# Designing a nanobody against yeast SLX4

The target was SLX4 isoform 1 from Saccharomyces cerevisiae.

Target sequence: MGSSHHHHHHSQSAASSIASPEKFCEIMMSQSMKELRQSLKTVGLKPMRTKVEIIQSLQTASQILSTANPDNKGEHGGVANFSKIEIFDHLTELIEAFPDFLERIYTFEPIPLNELIEKLFSAEPFVSQIDEMTIREWADVQGICLRNDKK

Starting nanobody, numbered sequentially along the chain: EVQLLESGGGLVQPGGSLRLSCAASGRSISNFNMGWFRQAPGKGREFVATILWSDGSTYYGDSVKGRFTISRDNSKNTAYLQMNSLRAEDTAVYYCAAREKPYRGGELLLSKAYWGQGTQVTVSS

Backbone model:
Amino acid sequence: MGSSHHHHHHSQSAASSIASPEKFCEIMMSQSMKELRQSLKTVGLKPMRTKVEIIQSLQTASQILSTANPDNKGEHGGVANFSKIEIFDHLTELIEAFPDFLERIYTFEPIPLNELIEKLFSAEPFVSQIDEMTIREWADVQGICLRNDKK
Amino acid sequence: EVQLLESGGGLVQPGGSLRLSCAASGRSISNFNMGWFRQAPGKGREFVATILWSDGSTYYGDSVKGRFTISRDNSKNTAYLQMNSLRAEDTAVYYCAAREKPYRGGELLLSKAYWGQGTQVTVSS
């Protein structure tokens, strides 16, 4: 069913710690392609062509979100161990590093979407794997006015 | 916690005027920046105007500067948008927005914006 490149051993049970990358991969490889694509859509990541690419994207997101928000190490339902809300929280933390953007947000100044994405990417390259609609949804929740690029 | 209700929209001839109101309830808006946005069919949301709580400074989108005036009356918990010299391209649903200053004692955080349901303005000859 899944890939066989993990035919070596697992070091221990997940009962006393967050599930290992190997366990995460095993669980995800047992899912159908349709289930994995739905997981990407549900959490707001870009679509991928292969099962391996989807799993890598979900795994990378899980690692980043765990490191950024240690208090959110609790269990999450479904296939992914994080949700779109945690991606939104991470985007908010990233933008808080840019006071000039915060001032523009507070004045309700429309911000070019590409400029916002570039700033977020400069702080976190994984932003390139977040679906643009998710960034737009996050902006709507935060009351950030977006516009298309300048002419 | 804050509910915004826009009113004053309607049908108006080119060159006419309308005054939109944004009545807030639930909390005082005296510490909120207030803004107006609009969305025409098939277009993204466009910034129209904002007024800051701190010093009353106002800012306008290029397409409306000189024709529209944002104001507020904290005693009525209401913001206004005076729209003069209306054009067909001003036709849109107009939304009021309010954003509170981040809470004190902590890091600067993005606060939620509150949005109204919108009021339709139609400029038609």

All structures and binding outcomes here were predicted by computation, with no affinity measurements behind them.

## Design 1

Substituting Met34 to Ile in CDR1 and Pro102 to Thr in CDR3 was predicted to strengthen binding greatly. The starting nanobody had no reliable placement on the target, whereas this one docked, with Ile34 grazing the target's Phe108 and Thr102 grazing its Tyr106. Such light contacts hardly explain the gain. Removing proline may have let CDR3 adopt a better shape, but neither substitution was tried alone. This design became the template.

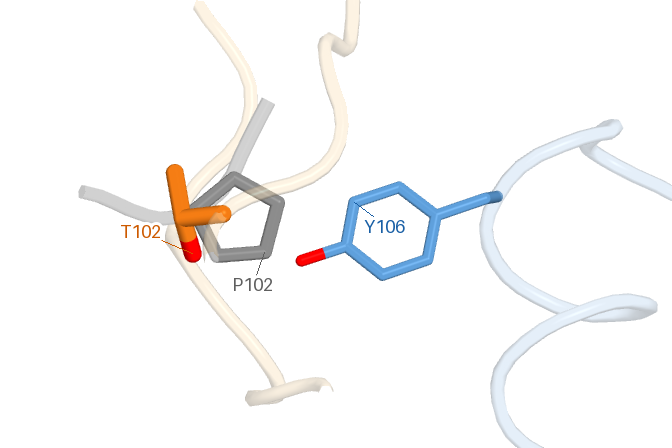
Pro102 to Thr near the target's Tyr106, with the old side chain gray, the new one orange and target residues blue. Only one of the repeated predictions is pictured each time, with dashes for its possible hydrogen bonds; the text counts only contacts that most of the models share.

## Design 2

Lys101 to Ile and Leu108 to Val, both in CDR3, weakened predicted binding sharply. Ile101 still lay against the target's Tyr106 but could not keep lysine's salt bridge to Glu103. The shorter Val108 retained contact with the target's Leu102 and Tyr106 while also losing Glu103. Elsewhere, the binder's Ser111 lost its side-chain hydrogen bond to Tyr106. The template was kept.

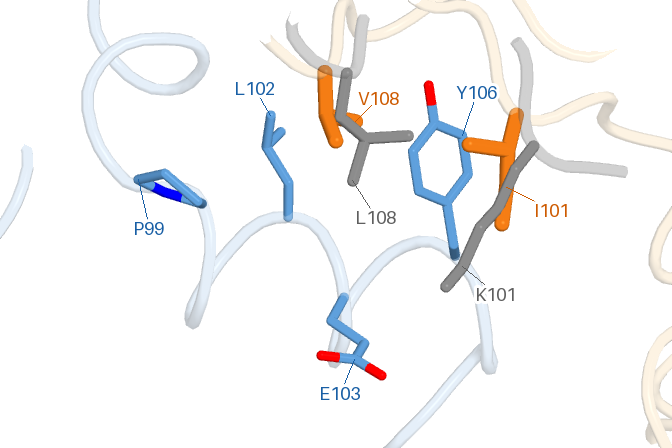
Leu108 to Val and Lys101 to Ile, with the target's Pro99, Leu102, Glu103 and Tyr106.

## Design 3

With Lys101 to Thr and Leu109 to Gly in CDR3, binding was predicted to be much weaker. Thr101 packed against the target's Tyr106 without the salt bridge to Glu103. Gly109 kept its backbone hydrogen bond to Tyr106 but had no side chain to rest on the target's Glu96, and Ser111's side-chain bond to Tyr106 disappeared.

The binder did gain a salt bridge from Arg104 to Glu96 and a hydrogen bond from the Leu110 backbone to Tyr106. These apparently did not compensate, and the template stayed.

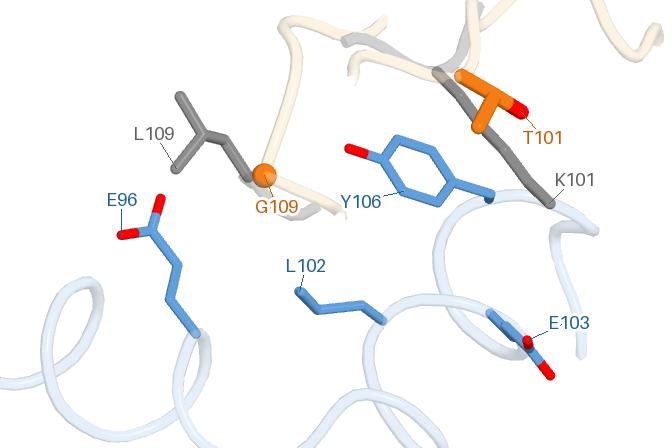
Leu109 to Gly and Lys101 to Thr, with the target's Glu96, Leu102, Glu103 and Tyr106.

## Design 4

Thr50 to Leu in CDR2, paired with Glu100 to Asp in CDR3, caused a large predicted loss of binding. In the template, Thr50 hydrogen-bonded to the backbone of the target's Thr107, while Glu100 only brushed Tyr106. The new design could not be placed reliably. Leucine is bulkier than threonine and lacks its hydroxyl, making position 50 a plausible cause, though Asp100 could have disturbed the loop. Neither substitution was retained.

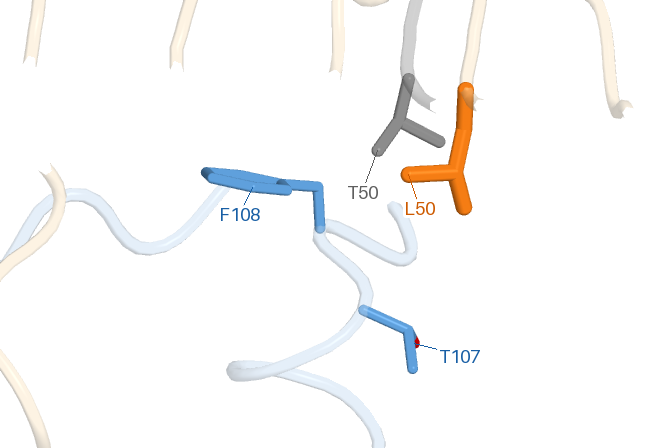
Thr50 to Leu, with the target's Thr107 and Phe108.

## Design 5

Returning Ile34 to Met in CDR1 while changing Leu109 to Gly in CDR3 was predicted to weaken binding. Methionine grazed the target's Phe108 as isoleucine had, so Ile34 was not essential for docking. Gly109 again kept the backbone bond to the target's Tyr106 and gave up the packing against Glu96. That lost packing, or glycine's extra flexibility, may explain the decline. Design 1 remained the template.

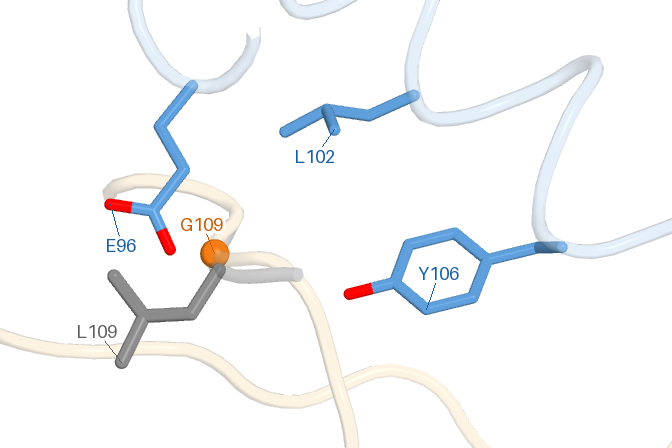
Leu109 to Gly, with the target's Glu96, Leu102 and Tyr106.

## Design 6

The CDR3 substitutions Arg99 to Thr and Leu108 to Tyr weakened predicted binding severely. Arg99 had packed against the target's Ile105, Tyr106 and Phe108 and hydrogen-bonded to the backbone of Gln142. The binder's Leu108 had rested on the target's Leu102, Glu103 and Tyr106. Afterward, no dependable docking emerged. Threonine lacks arginine's reach and tyrosine may have crowded leucine's site, so either could have been responsible. Both were discarded.

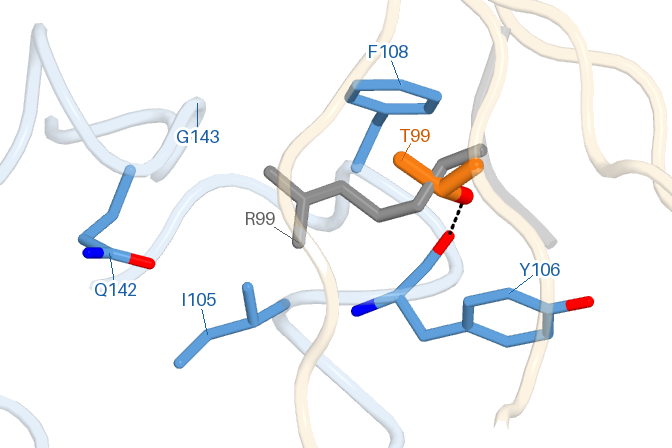
Arg99 to Thr, with the target's Ile105, Tyr106, Phe108, Gln142 and Gly143.

## Design 7

When Lys101 to Pro was combined with Leu109 to Gly in CDR3, predicted binding fell steeply. Pro101 lost the salt bridge to the target's Glu103 and only skimmed Tyr106, while Gly109 again lost Glu96. The binder's Ser111 gained packing against Tyr106, but the template held. Both designs pairing Gly109 with a loss of Lys101 fared worse than design 5, suggesting that the Glu103 interaction mattered.

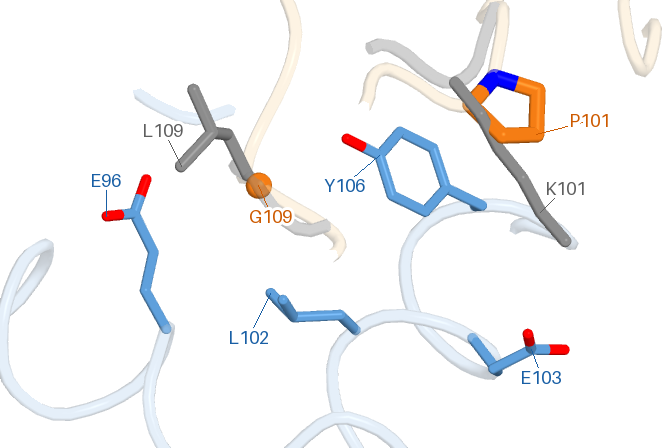
Leu109 to Gly and Lys101 to Pro, with the target's Glu96, Leu102, Glu103 and Tyr106.

## Design 8

Leu52 to Val in CDR2 and Lys101 to Ile in CDR3 were together predicted to weaken binding. Valine preserved leucine's packing against the target's Thr107, while Ile101 again kept Tyr106 and lost Glu103. The drop was smaller than in design 2, which shared Ile101, hinting that shortening Leu108 cost more than shortening Leu52. The template was unchanged.

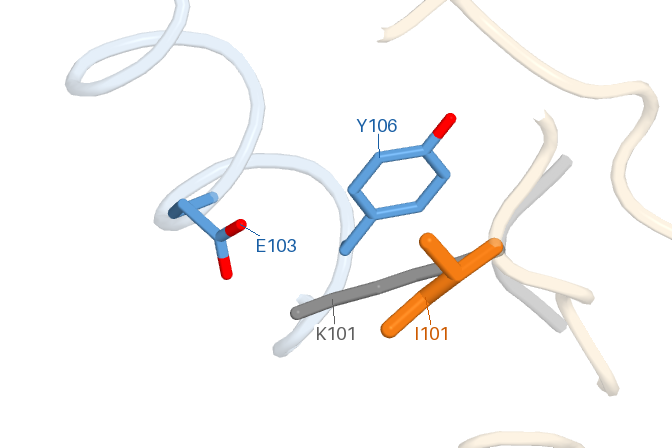
Lys101 to Ile, with the target's Glu103 and Tyr106.

## Design 9

For Lys101 to Tyr and Ser111 to Gly, both in CDR3, the prediction was stronger binding. Tyr101 replaced the salt bridge with a hydrogen bond to the target's Glu103 and packed against both Glu103 and Tyr106. Gly111 lost serine's side-chain bond to Tyr106 but kept the backbone one, and the binder's Thr102 gained its own backbone bond to that residue.

Position 101 therefore did not need a positive charge. A long side chain able to donate a hydrogen bond would account for lysine and tyrosine faring better than isoleucine, threonine and proline, although Gly111 may share the credit. This became the template.

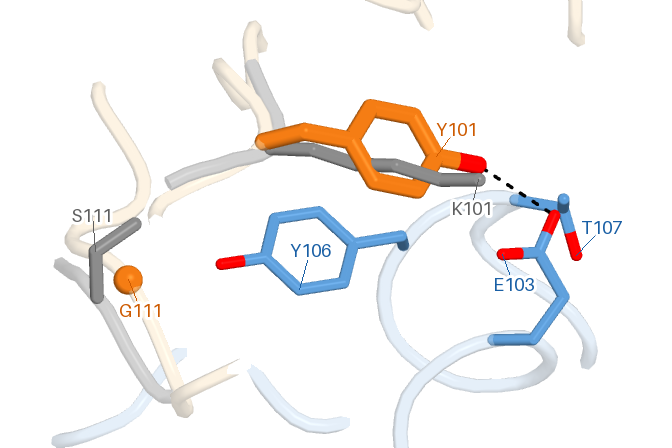
Lys101 to Tyr and Ser111 to Gly, with the target's Glu103, Tyr106 and Thr107.

## Design 10

Changing Leu52 to Glu in CDR2 and Glu100 to Tyr in CDR3 weakened predicted binding. Glu52 still packed against the target's Thr107, Tyr100 only brushed Tyr106 as before, and the binder's Leu110 even gained contact with the target's Ile144. The contacts did not explain the loss, though partly burying a charge at position 52 could have been costly. Design 9 stayed as the template.

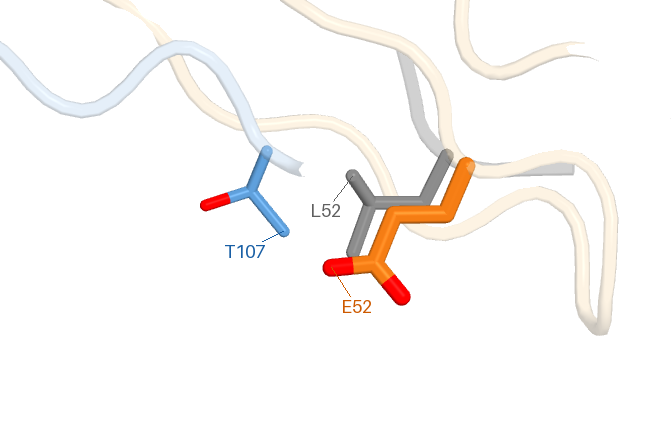
Leu52 to Glu, with the target's Thr107.

## Design 11

Ile34 to Gln in CDR1 with Gly111 to Trp in CDR3 was predicted to weaken binding. Gln34 kept the faint contact with the target's Phe108. Trp111 kept the backbone bond to the target's Tyr106, but its large ring added no packing, and the binder's Thr102 lost its bond to Tyr106. The bulk may have shifted CDR3, or the polar glutamine may have unsettled a normally inward-facing position. Neither was carried forward.

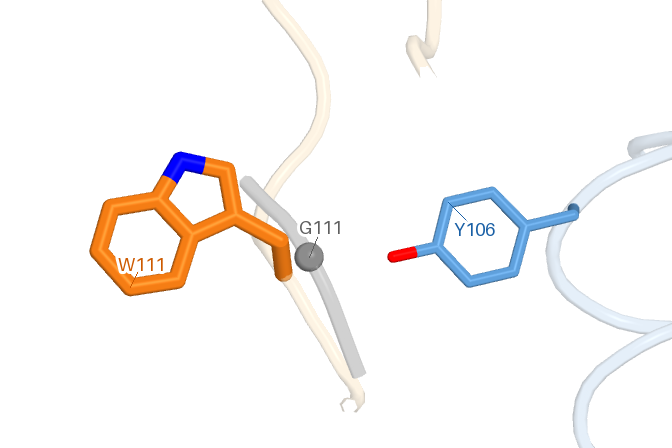
Gly111 to Trp, with the target's Tyr106.

## Design 12

After Ile34 to Met in CDR1 and Leu108 to Asp in CDR3, predicted binding was far weaker. The template's Leu108 had packed against the target's Leu102 and Tyr106, and Ile34 had grazed Phe108, but this design had no reliable placement. Since Met34 had allowed docking in design 5, aspartate was the likelier cause. It would put a negative charge against a hydrophobic patch flanked by the target's Glu96 and Glu103. The template was kept.

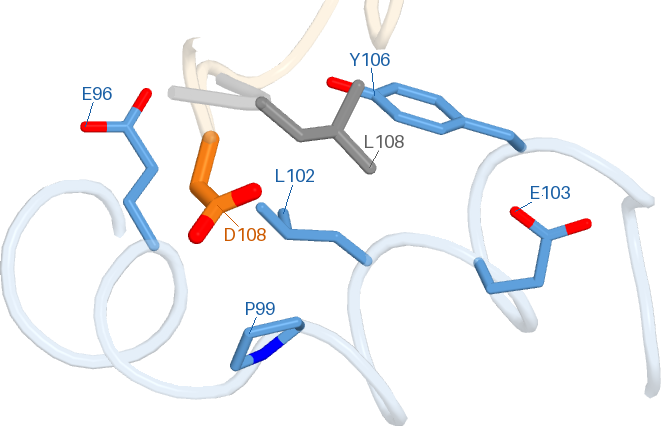
Leu108 to Asp, with the target's Glu96, Pro99, Leu102, Glu103 and Tyr106.

## Design 13

Thr50 to Pro in CDR2 and Gly111 to Pro in CDR3 were predicted to weaken binding. Pro50 traded the hydrogen bond to the target's Thr107 backbone for packing against Phe108. Pro111 lost the backbone bond to the target's Tyr106 and made only glancing contact with Tyr106 and Gln142. Proline has neither a hydroxyl nor a backbone NH to donate, which could explain both missing bonds. The template stood.

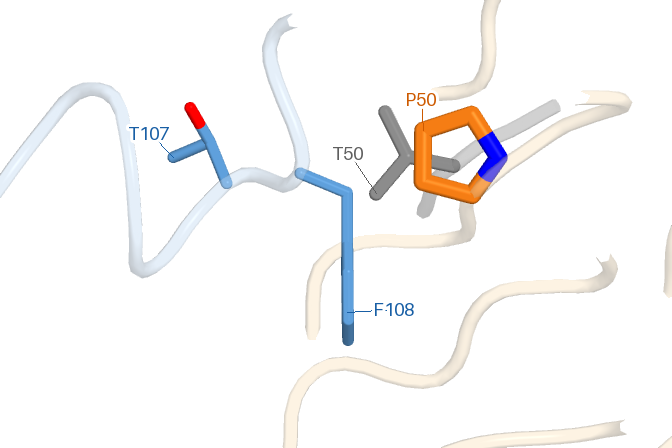
Thr50 to Pro, with the target's Thr107 and Phe108.

## Design 14

Asn31 to Thr in CDR1 and Glu107 to Lys in CDR3 strengthened predicted binding. Position 31 made no persistent target contact before or after. The binder's Glu107 had made none either, and Lys107 came only into light contact with the target's Glu96. Reversing the charge near this acidic residue may have helped, but no salt bridge appeared and Thr31 could have contributed indirectly. Both substitutions entered the template.

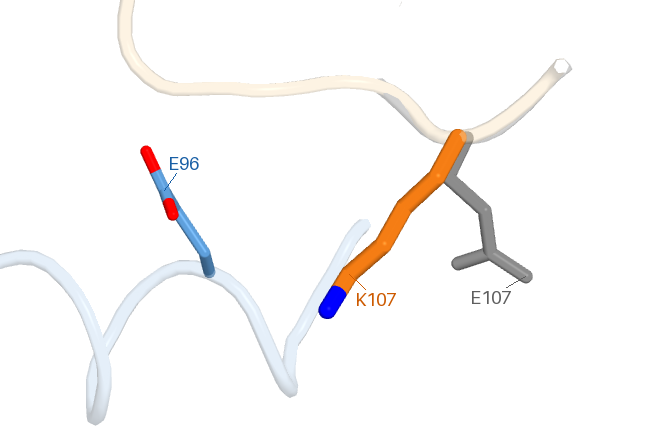
Glu107 to Lys, with the target's Glu96.

## Design 15

With Asn33 to Gln in CDR1 and Glu100 to Ala in CDR3, binding was predicted to weaken greatly. Asn33 had hydrogen-bonded to the backbone of the target's Tyr106. Glutamine, one methylene longer, lost that bond and instead packed against Tyr106 and Phe108. Ala100 brushed Tyr106 as glutamate had. The missing bond was the visible difference, but every design that replaced Glu100 also declined, so that residue may have supported the loop. The template was retained.

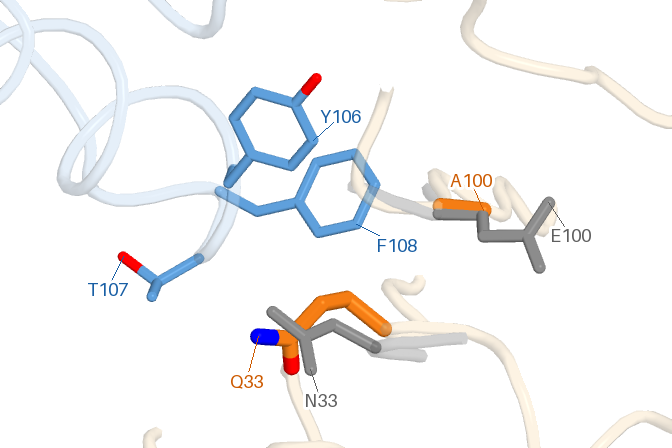
Asn33 to Gln and Glu100 to Ala, with the target's Tyr106, Thr107 and Phe108.

## The best design and what the target favors

Design 14 was best overall, carrying Thr31, Ile34, Tyr101, Thr102, Lys107 and Gly111. It was predicted to bind far more strongly than the starting nanobody, though its modelled interface was only moderately confident.

Final sequence: EVQLLESGGGLVQPGGSLRLSCAASGRSISTFNIGWFRQAPGKGREFVATILWSDGSTYYGDSVKGRFTISRDNSKNTAYLQMNSLRAEDTAVYYCAAREYTYRGGKLLLGKAYWGQGTQVTVSS

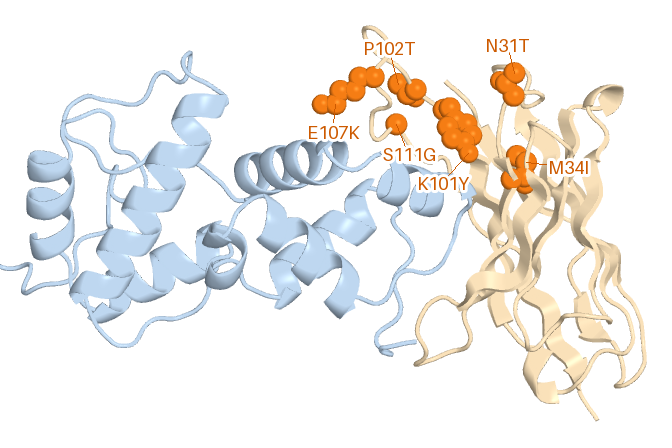
The whole final complex, with the target pale blue, the binder pale orange and side chains differing from the start as orange spheres.

The interface centered on the target's Tyr106 and its neighbors. In CDR3, the predictions favored a long hydrogen-bond donor at 101 facing the target's Glu103, leucine at 108 against Leu102 and Tyr106, and leucine at 109 against Glu96. They also favored Arg99, which lay across Ile105, Tyr106 and Phe108 and reached the backbone of Gln142 and Gly143. The binder's backbone at 102, 109 and 111 hydrogen-bonded to Tyr106, with a small residue preferred at 111 and lysine a possible asset at 107.

Outside CDR3, the predictions favored the short polar Asn33 and Thr50, which bonded to the target's backbone at Tyr106 and Thr107, and Leu52 against Thr107.

Other contacts were never varied. The binder's Leu110 packed among the target's Thr92, Glu96, Leu102, Ile105 and Gln142, and its Phe37, Phe47 and Ala97 met the target's Phe108. In the framework, Arg45 formed a salt bridge with the target's Asp140, and Trp115 rested on Gly143.

Because substitutions always came in pairs, these preferences remain inferences. The predictions argued against losing the Glu103 interaction, shortening Arg99, stripping Leu109 to glycine, placing proline or bulk at 111, and replacing Asn33, Thr50 or Glu100. They argued most consistently against replacing Leu108, whether with a smaller, aromatic or acidic side chain.